# Antibody Fv variants against a bacterial HEAT repeat domain-containing protein

The target is a HEAT repeat domain-containing protein from bacteria.

Target sequence: MPFLFGKKKPVSENETFVALMQLARRDPDFREQISAILSMDDFHRKSALNSITDNMRMQNAPKDLVRAMESLADDAVAERALELIKNAK

Starting Fv, numbered sequentially along each chain: VH: QVQLQQSGAELMKPGASVKISCKATGYNFEFRLLAWVKQRPGHGLEWIGEIIIDRGKVNYNEKFKGKATFTADTSSNTAYMQLSSLTSEDSAVYYCARPLMVLNSIGYWGQGTTLTVSS VL: DIQMTQTTSSLSASLGDRVTISCRASQDIKDNLNWYQQKPDGTVKLLIYYASMLKSGVPSRFSGSGSGTDYSLTISNLEQEDIATYFCQQSYYLPDTFGGGTKLEIK

Here is the predicted structure of the unmutated complex.
């Protein structure tokens, strides 16, 4: 499977969000953990995402993946992501 | 399904070196993090460190720097831990373990490799 | 390093009981607290992650709670297969550290 992240694209584009949702569709463990985070209240979700992205940077994860995860701190993005994950199965 | 298969038990003499392998199957992501954990009776579990198989980046617990060396073969998706200058303190069960991508909890564990170091 | 303390090293209970295993961190770990089950044969599996999230495939009689420095694992309706040693682990600070374990026995 080709890696979906690592290409230079504008963060504001739906492409980064789509790539994140594609990863959630393919990987049950990723989907489970993302869904759990997105189901938290806004304060705890943002706190968890900060901890996650700090760890990802420390482990030198792809920068596009880190930015995609950071985008889930936005309330509207988080609501849409959770909706898409719950409907996708 | 993620599976971690470790090499078999080792009986070694003090001062020798040993290499334990861990073959991972069932996942195809570029970001393949693998951790190593030591368990001695009465001493609980100790995190030795981790390697990102695809990128060769390693993180060692300071306690194990100089003792443990991590390597990997990305073509076979196999990680290795070498323990050097063995002493009786190195006698333990060693686990390889797969942290989950997001929250770093250890989602999958190998079966363990028993190392016995005796004179 | 973050010290993880499980003050109870061994716990005896009867089938059907509800048991609670405690874990304390030496400082706030921001809910990055995981619970593992180690069977007598050495097999280890993840039960709970991020303090309270049940790993898929784990029976719902397992639950986790707590925050900050104080966390708990609860097993309801204890079954024979739950005989194991239970470890907490923090995954917020490097190095990751584990509690000393709590061995659960059936009386």
């Amino acid at each position: 499977m080709p890696f979906l992240f690592g290409k230079k694209k504008p963060v504001s584009e739906n492409e980064t969000f789509v790539a994140l949702m594609q990863l959630a569709r393919r990987d049950p463990d990723f989907r489970e953990q993302i869904s759990a985070i997105l189901s938290m209240d806004d304060f705890h979700r943002k706190s968890a995402l900060n901890s996650i992205t700090d760890n990802m940077r420390m482990q030198n994860a792809p920068k596009d993946l880190v930015r995609a995860m950071e985008s889930l701190a936005d309330d509207a993005v988080a609501e849409r992501a959770l909706e898409l994950i719950k409907n996708a199965k | 399904q993620v599976q971690l298969q470790q090499s078999g038990a080792e009986l070694m003499k003090p001062g020798a070196s040993v290499k334990i392998s861990c073959k991972a199957t069932g996942y195809n992501f570029e970001f393949r993090l693998l951790a190593w954990v030591k368990q001695r009776p009465g001493h609980g579990l100790e995190w030795i460190g981790e390697i990102i198989i695809d990128r060769g980046k390693v993180n060692y617990n300071e306690k194990f720097k100089g003792k443990a060396t991590f390597t990997a073969d990305t073509s076979s998706n196999t990680a290795y831990m070498q323990l050097s200058s063995l002493t009786s303190e190195d006698s333990a069960v060693y686990y390889c373990a797969r942290p989950l991508m997001v929250l770093n909890s250890i989602g999958y564990w190998g079966q363990g490799t028993t190392l016995t170091v005796s004179s | 390093d973050i010290q993880m303390t499980q003050t109870t090293s061994s716990l005896s209970a009867s089938l059907g009981d509800r048991v609670t295993i405690s874990c304390r961190a030496s400082q706030d770990i921001k809910d990055n607290l995981n619970w593992y089950q180690q069977k007598p044969d050495g097999t280890v599996k993840l039960l709970i992650y991020y303090a309270s999230m049940l790993k898929s495939g784990v029976p719902s009689r397992f639950s986790g709670s707590g925050s900050g420095t104080d966390y708990s694992l609860t097993i309801s309706n204890l079954e024979q297969e739950d005989i194991a040693t239970y470890f907490c682990q923090q995954s917020y600070y490097l190095p990751d550290t584990f509690g000393g374990g709590t061995k659960l026995e059936i009386k």

All structures and binding effects described here are computed predictions, not measurements.

## Light Asn32Gly

Light Asn32, in CDR-L1, only grazes target Ser51. The glycine variant is predicted to bind much better than the starting design and becomes the parent, the best design so far, on which further edits are made. Glycine has no stable target contact, but light Tyr92 gains one with target Met58. Removing the side chain may give neighboring loops room to settle.

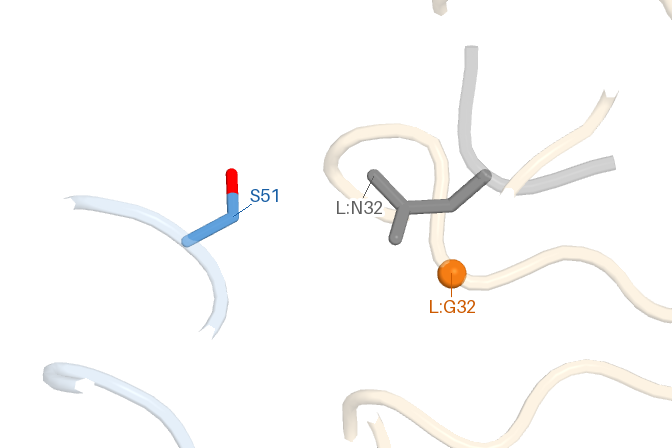
Light Asn32Gly near target Ser51, with the old side chain in gray, the new residue in orange and the target in blue. In every panel, a dashed line is a polar contact in that particular model; only those that persist from model to model count as bonds in the text.

## Heavy Tyr108Gln + light Tyr50Lys

Heavy Tyr108, in CDR-H3, lies against target Asp29 and hydrogen-bonds to it, while light Tyr50, in CDR-L2, covers target Met40 and Ala48. The pair of edits is computed to be strongly unfavorable, and the complex cannot be placed reliably. Lysine plausibly suits that nonpolar patch poorly, although neither edit is isolated.

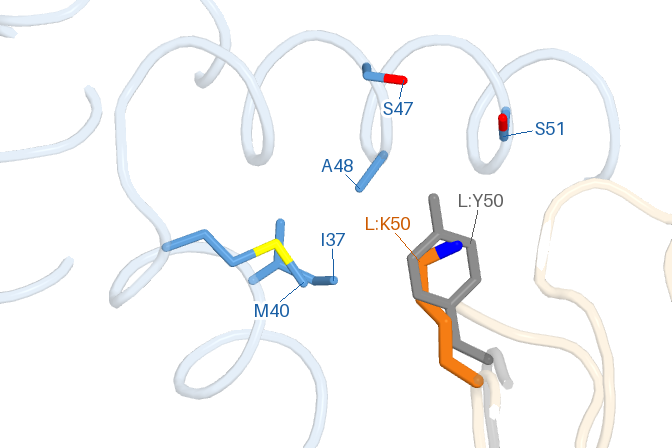
Light Tyr50Lys among target Ile37, Met40, Ser47, Ala48 and Ser51.

## Light Leu54Ala + light Tyr92Gly

Light Leu54, in CDR-L2, brushes target Glu32. Light Tyr92, in CDR-L3, rests on target Ser51, Asn55 and Met58 and hydrogen-bonds to Asn55 through its backbone. This variant is predicted to bind far worse, with no dependable binding geometry. Loss of the well-engaged ring is the likelier cause, and glycine may also loosen the loop.

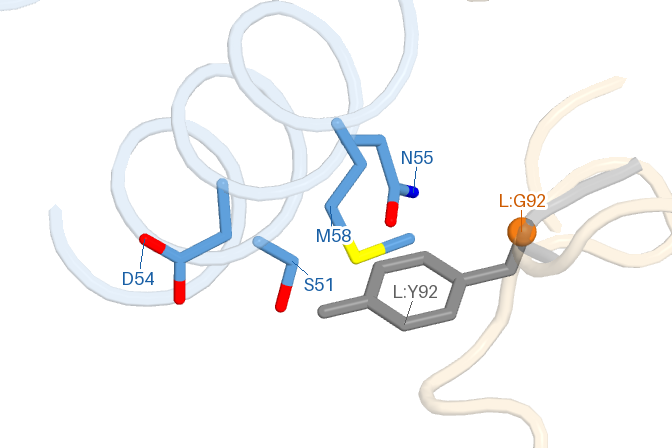
Light Tyr92Gly facing target Ser51, Asp54, Asn55 and Met58.

## Heavy Asn28Thr

Heavy Asn28, in CDR-H1, has no persistent contact with the target. The edit is computed to be neutral and is not kept. Threonine also stays clear of the target, which probably explains the tolerance.

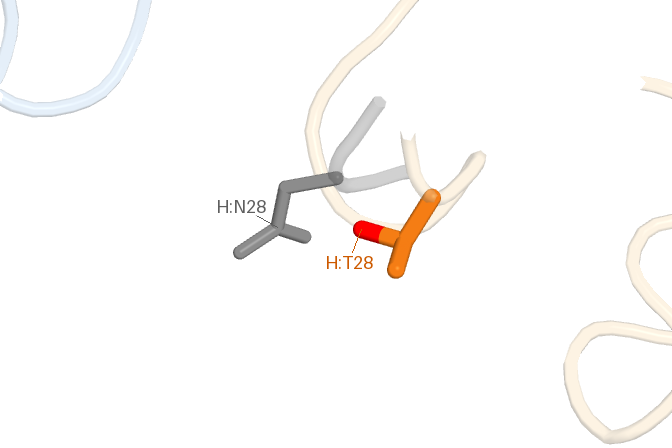
Heavy Asn28Thr, with no target residue near enough to be drawn.

## Heavy Arg55Gln + light Tyr92Asp

Heavy Arg55, in CDR-H2, makes marginal contact with target Pro62, and light Tyr92 spans target Ser51, Asn55 and Met58. Replacing both is computed to be highly unfavorable and leaves the binding mode uncertain. Aspartate lacks the ring's surface and brings a negative charge near target Asp54, either of which could contribute.

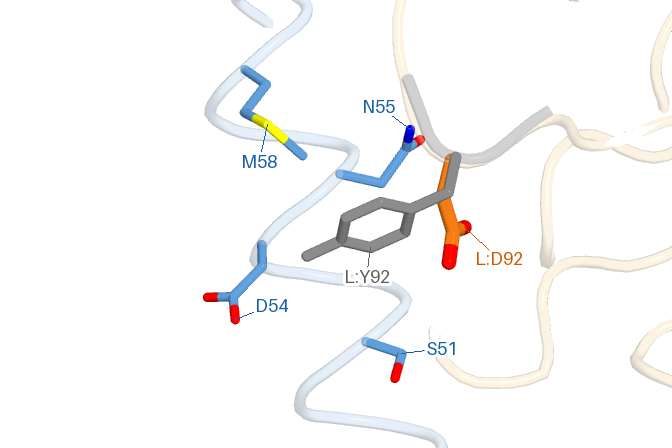
Light Tyr92Asp, overlaid on the parent's pose, beside target Ser51, Asp54, Asn55 and Met58.

## Light Tyr92Trp + light Leu94Ala

Both positions are in CDR-L3, where light Tyr92 meets target Ser51, Asn55 and Met58 and light Leu94 meets target Gln59. The variant is predicted to bind much worse. Tryptophan still touches Ser51 and Asn55 but loses Met58 and the backbone hydrogen bond to Asn55, while alanine no longer reaches Gln59. A misfitting ring, the shortened leucine or both may be responsible.

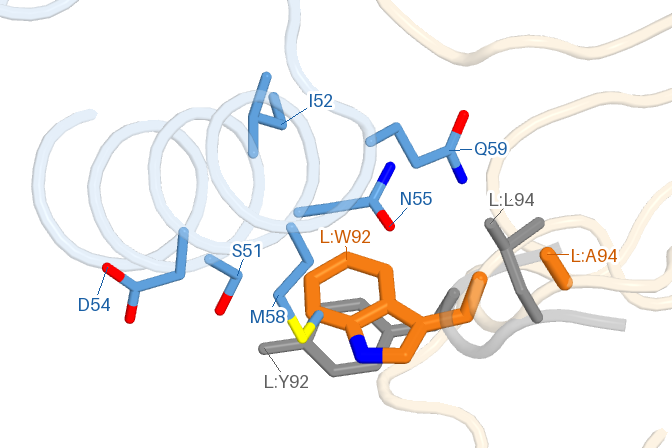
Light Tyr92Trp + light Leu94Ala along target Ser51, Asn55, Met58 and Gln59.

## Heavy Arg32Phe + heavy Arg55Gln

Heavy Arg32, in CDR-H1, forms a salt bridge with target Asp27, and heavy Arg55 skims target Pro62. Together the edits are computed to be unfavorable. Phenylalanine lies against Asp27 but cannot pair with its charge, and glutamine has no lasting contact. The lost salt bridge is a plausible cause. Since this variant shares heavy Arg55Gln with the preceding light Tyr92Asp variant, its milder outcome also hints that the aspartate was costly.

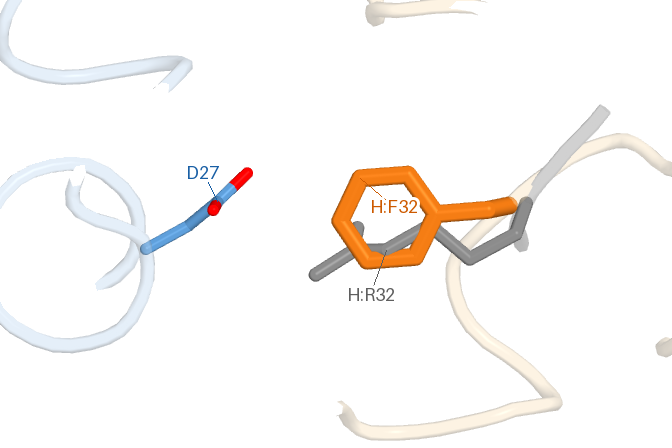
Heavy Arg32Phe next to target Asp27.

## Heavy Leu103Asn + light Tyr92Phe

Heavy Leu103, in CDR-H3, contacts target Ile52 and Asn55, adjoining the site of light Tyr92. The variant is predicted to bind far worse, and no trustworthy arrangement of the complex emerges. Asparagine may be too short to cover Ile52, or the tyrosine hydroxyl may matter. The two effects cannot be separated.

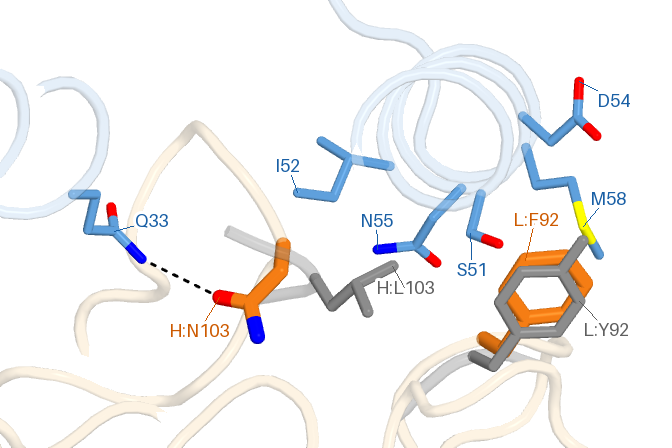
Heavy Leu103Asn + light Tyr92Phe near target Gln33, Ser51, Ile52, Asn55 and Met58.

## Heavy Glu30Tyr + heavy Ser105Leu

Heavy Glu30, in CDR-H1, pairs with the charge of target Arg26, and heavy Ser105, in CDR-H3, hydrogen-bonds to target Gln33. This combination is computed to be strongly unfavorable, with the Fv's placement unresolved. Neither new side chain can reproduce the original interaction, and their added bulk may crowd the interface.

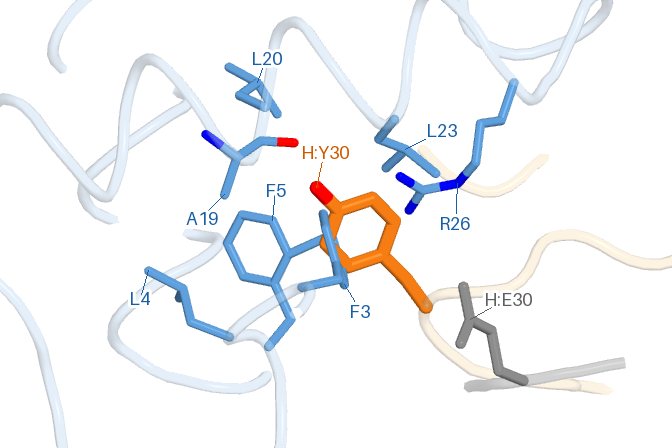
Heavy Glu30Tyr, overlaid on the parent's pose, near target Phe3, Phe5, Leu23 and Arg26.

## Heavy Phe31Tyr + light Met53Leu

Heavy Phe31, in CDR-H1, touches target Phe3, and light Met53, in CDR-L2, lies over target Ala36 and Met40. The variant is predicted to bind better and becomes the parent. Leucine keeps both nonpolar contacts, whereas tyrosine has no consistent partner in this model. The less flexible leucine may suit the patch, but the contacts do not explain the gain or assign it to one edit.

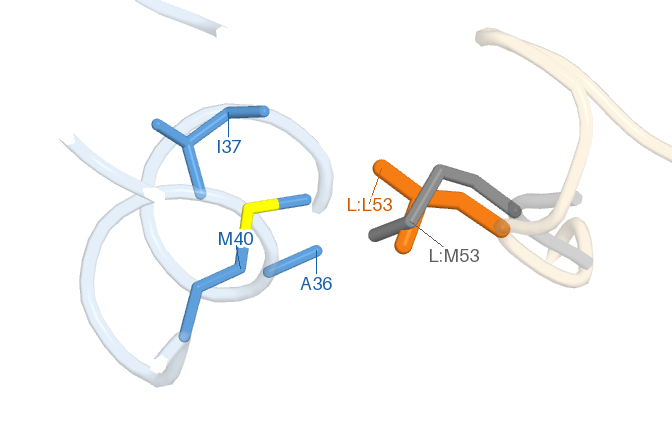
Light Met53Leu against target Ala36, Ile37 and Met40.

## Heavy Ser105Asn + light Tyr49Thr

Both original residues engage target Gln33, heavy Ser105 by a hydrogen bond and the framework residue light Tyr49 by its ring. Changing them is computed to be unfavorable. Asparagine only grazes Gln33, and threonine loses touch with the target. Heavy Val102 gains target Phe30, Met56 and Met69 but loses its backbone bond to Gln33, which heavy Leu100 also leaves. The weaker hold on Gln33 appears to outweigh the new packing.

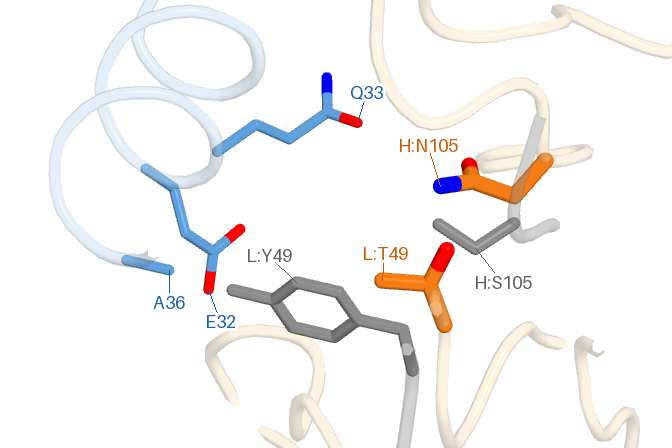
Heavy Ser105Asn + light Tyr49Thr near target Glu32, Gln33 and Ala36.

## Light Tyr49Asn

Here light Tyr49, which leans on target Gln33, is replaced alone. The variant is predicted to bind worse. Asparagine scarcely reaches Gln33, and CDR-H3 loses contacts with target Gln33, Asn55 and Gln59. Gains by heavy Val102 and a salt bridge from heavy Glu30 to target Arg26 do not compensate, suggesting that light position 49 needs a large ring.

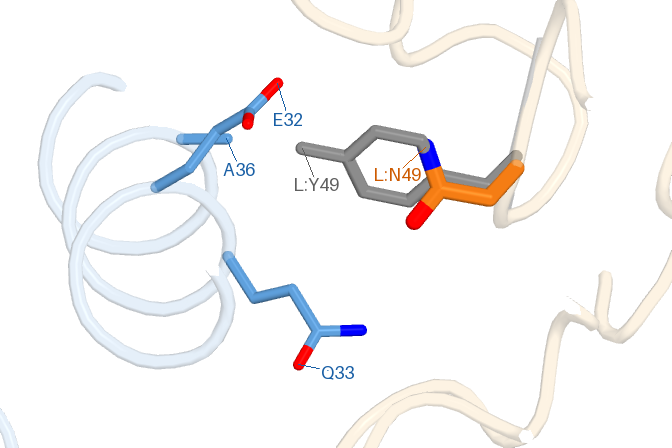
Light Tyr49Asn beside target Glu32, Gln33 and Ala36.

## Heavy Asn104Phe

Heavy Asn104, in CDR-H3, hydrogen-bonds to target Gln59. This single edit is computed to be highly unfavorable. Phenylalanine lies against target Asn55 and Gln59, while heavy Met101 and Ser105 lose their hydrogen bonds to target Gln33. A bulky nonpolar ring between two polar amides probably fits poorly and disturbs the loop.

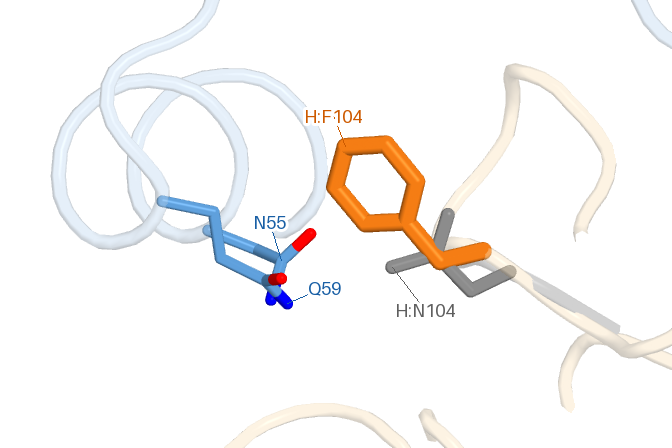
Heavy Asn104Phe with target Asn55 and Gln59.

## Light Lys55Val + light Leu94Gln

Light Lys55, in CDR-L2, forms salt bridges with target Asp29 and Glu32, and light Leu94 touches target Gln59. Much worse binding is predicted. Valine keeps only a faint contact with Glu32, and light Ser56 loses a hydrogen bond to that residue. Glutamine retains the Gln59 contact and adds a hydrogen bond, so the uncompensated acidic pair is the more likely liability.

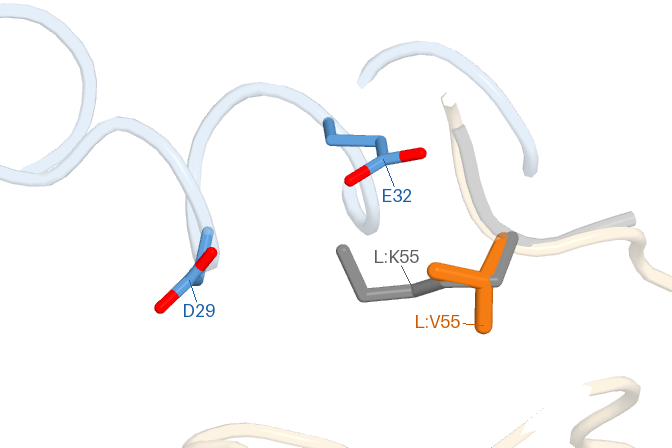
Light Lys55Val opposite target Asp29 and Glu32.

## Heavy Tyr108Phe + light Leu54Ile

Heavy Tyr108 contacts target Asp29 through both packing and a hydrogen bond, while light Leu54 sits at the edge of target Glu32. The pair is computed to be strongly unfavorable. Phenylalanine keeps only the packing, and isoleucine remains peripheral. Heavy Arg32 replaces light Lys55 as the charged partner of Asp29, and hydrogen bonds to target Gln33 and Ser51 disappear. This wider rearrangement may matter more than the missing hydroxyl, and either edit could cause it.

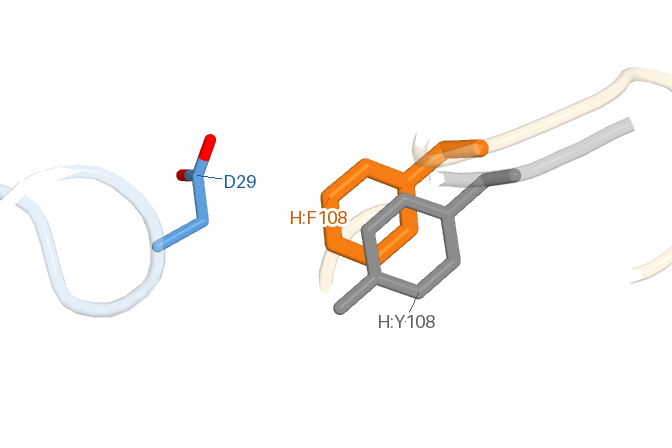
Heavy Tyr108Phe beside target Asp29.

## Heavy Arg98Ser + light Lys55Arg

Heavy Arg98, in CDR-H3, forms a salt bridge with target Asp27, as light Lys55 does with target Asp29 and Glu32. The variant is predicted to bind far worse. The new arginine preserves both bridges, but serine makes no stable contact, the pose shifts, and CDR-H3 loses interactions with target Gln33, Asn55 and Gln59. Heavy Arg98 may anchor the loop, though the longer arginine in the light chain could also drive the shift.

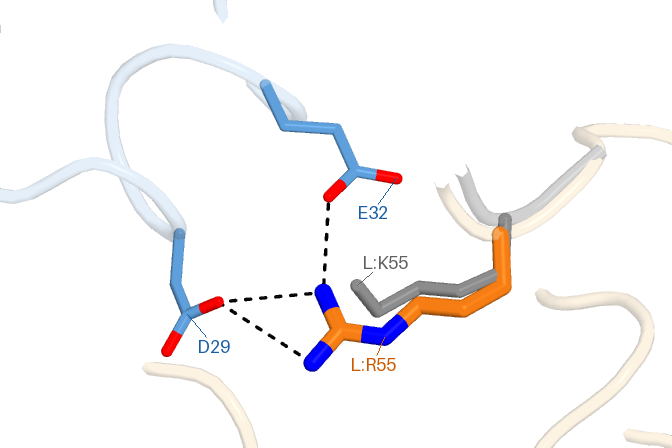
Light Lys55Arg facing target Asp29 and Glu32.

## Heavy Leu103Gln + light Tyr49Trp

Heavy Leu103 rests on target Ile52 and Asn55, and light Tyr49 on target Gln33. The pair is computed to be favorable, and the variant becomes the parent. Glutamine keeps the Ile52 contact and adds a backbone hydrogen bond to Gln33, while tryptophan covers both Gln33 and target Ala36. Heavy Val102 gains target Phe30, Ile34 and Met69, although heavy Met101, Asn104 and Ser105 each lose a hydrogen bond. Broader packing with Gln33 still held probably explains the gain, but neither edit can be credited alone.

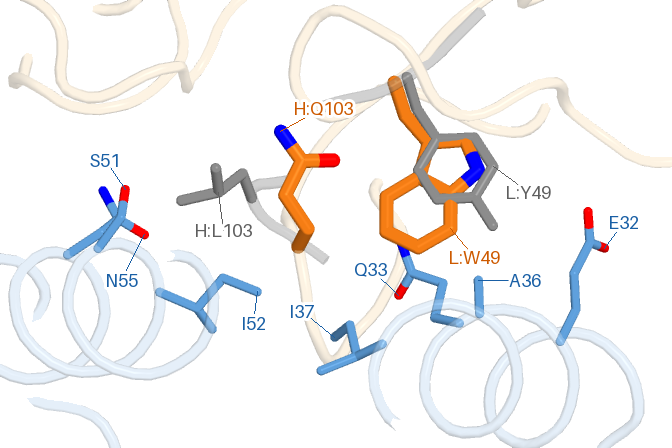
Heavy Leu103Gln + light Tyr49Trp near target Gln33, Ala36, Ile37, Ile52 and Asn55.

## Heavy Tyr108Ala

Heavy Tyr108 still lies against target Asp29 and hydrogen-bonds to it. Truncation is computed to be roughly neutral, and the parent is retained. Alanine makes no lasting contact, and light Tyr93 loses target Met58. The tyrosine thus seems dispensable in this parent, which casts suspicion on the edits that accompanied its earlier replacements.

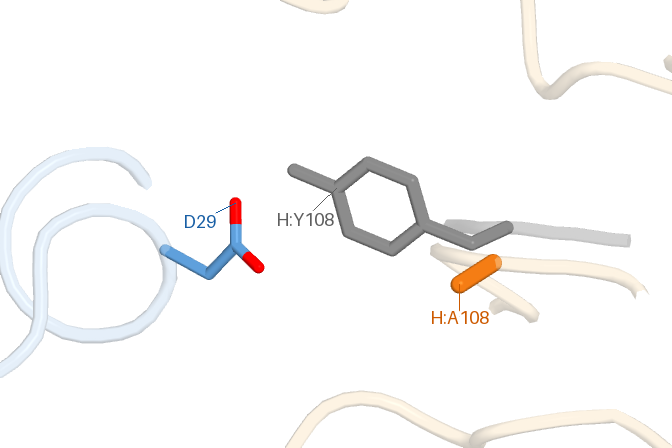
Heavy Tyr108Ala near target Asp29.

## The resulting design

The best design carries heavy Phe31Tyr + heavy Leu103Gln + light Asn32Gly + light Tyr49Trp + light Met53Leu. It is predicted to bind far better than the starting Fv, and its interface is modelled with confidence. In this model heavy Tyr31 does touch target Phe3.

Final sequence: VH: QVQLQQSGAELMKPGASVKISCKATGYNFEYRLLAWVKQRPGHGLEWIGEIIIDRGKVNYNEKFKGKATFTADTSSNTAYMQLSSLTSEDSAVYYCARPLMVQNSIGYWGQGTTLTVSS VL: DIQMTQTTSSLSASLGDRVTISCRASQDIKDGLNWYQQKPDGTVKLLIWYASLLKSGVPSRFSGSGSGTDYSLTISNLEQEDIATYFCQQSYYLPDTFGGGTKLEIK

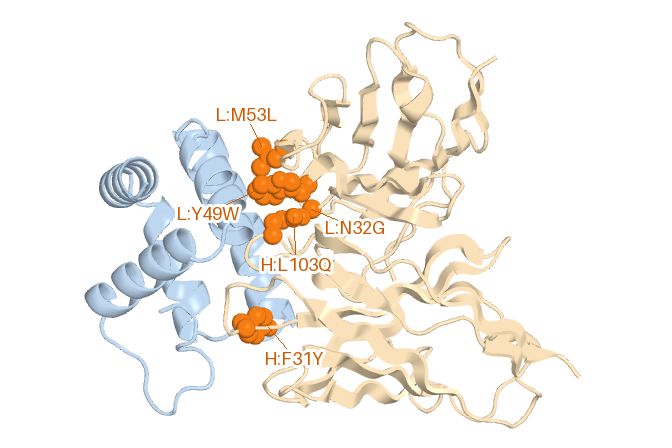
The final complex, with the target in pale blue, the Fv in pale orange and side chains that differ from the start as orange spheres.

## What the predictions favor against this target

The modelled interface centers on target Gln33 and the nonpolar residues near it. Heavy Val102 fits against target Phe30, Ile34, Ile52 and Met69, and heavy Val102 and Gln103 both make backbone hydrogen bonds to Gln33. The predictions favor a large aromatic side chain at light position 49 to cover Gln33, with light Tyr50 and Leu53 supplying nonpolar surface for target Met40.

The acidic patch of target Asp27, Asp29 and Glu32 appears to call for positive charge, favoring retention of light Lys55 and heavy Arg32 and Arg98. Along target Ser51 to Gln59, the predictions favor light Tyr92 and Leu94, a small polar residue at heavy position 104, and glycine at light position 32. Every replacement of light Tyr92 is predicted to bind far worse, although each comes with a second edit.

Single edits argue most clearly against asparagine at light position 49 and a bulky ring at heavy position 104. Paired edits also discourage charge facing target Met40 and enlargement of heavy Ser105. Heavy positions 28 and 108 tolerate the single edits tried, so a visible hydrogen bond does not by itself make a residue essential to predicted binding.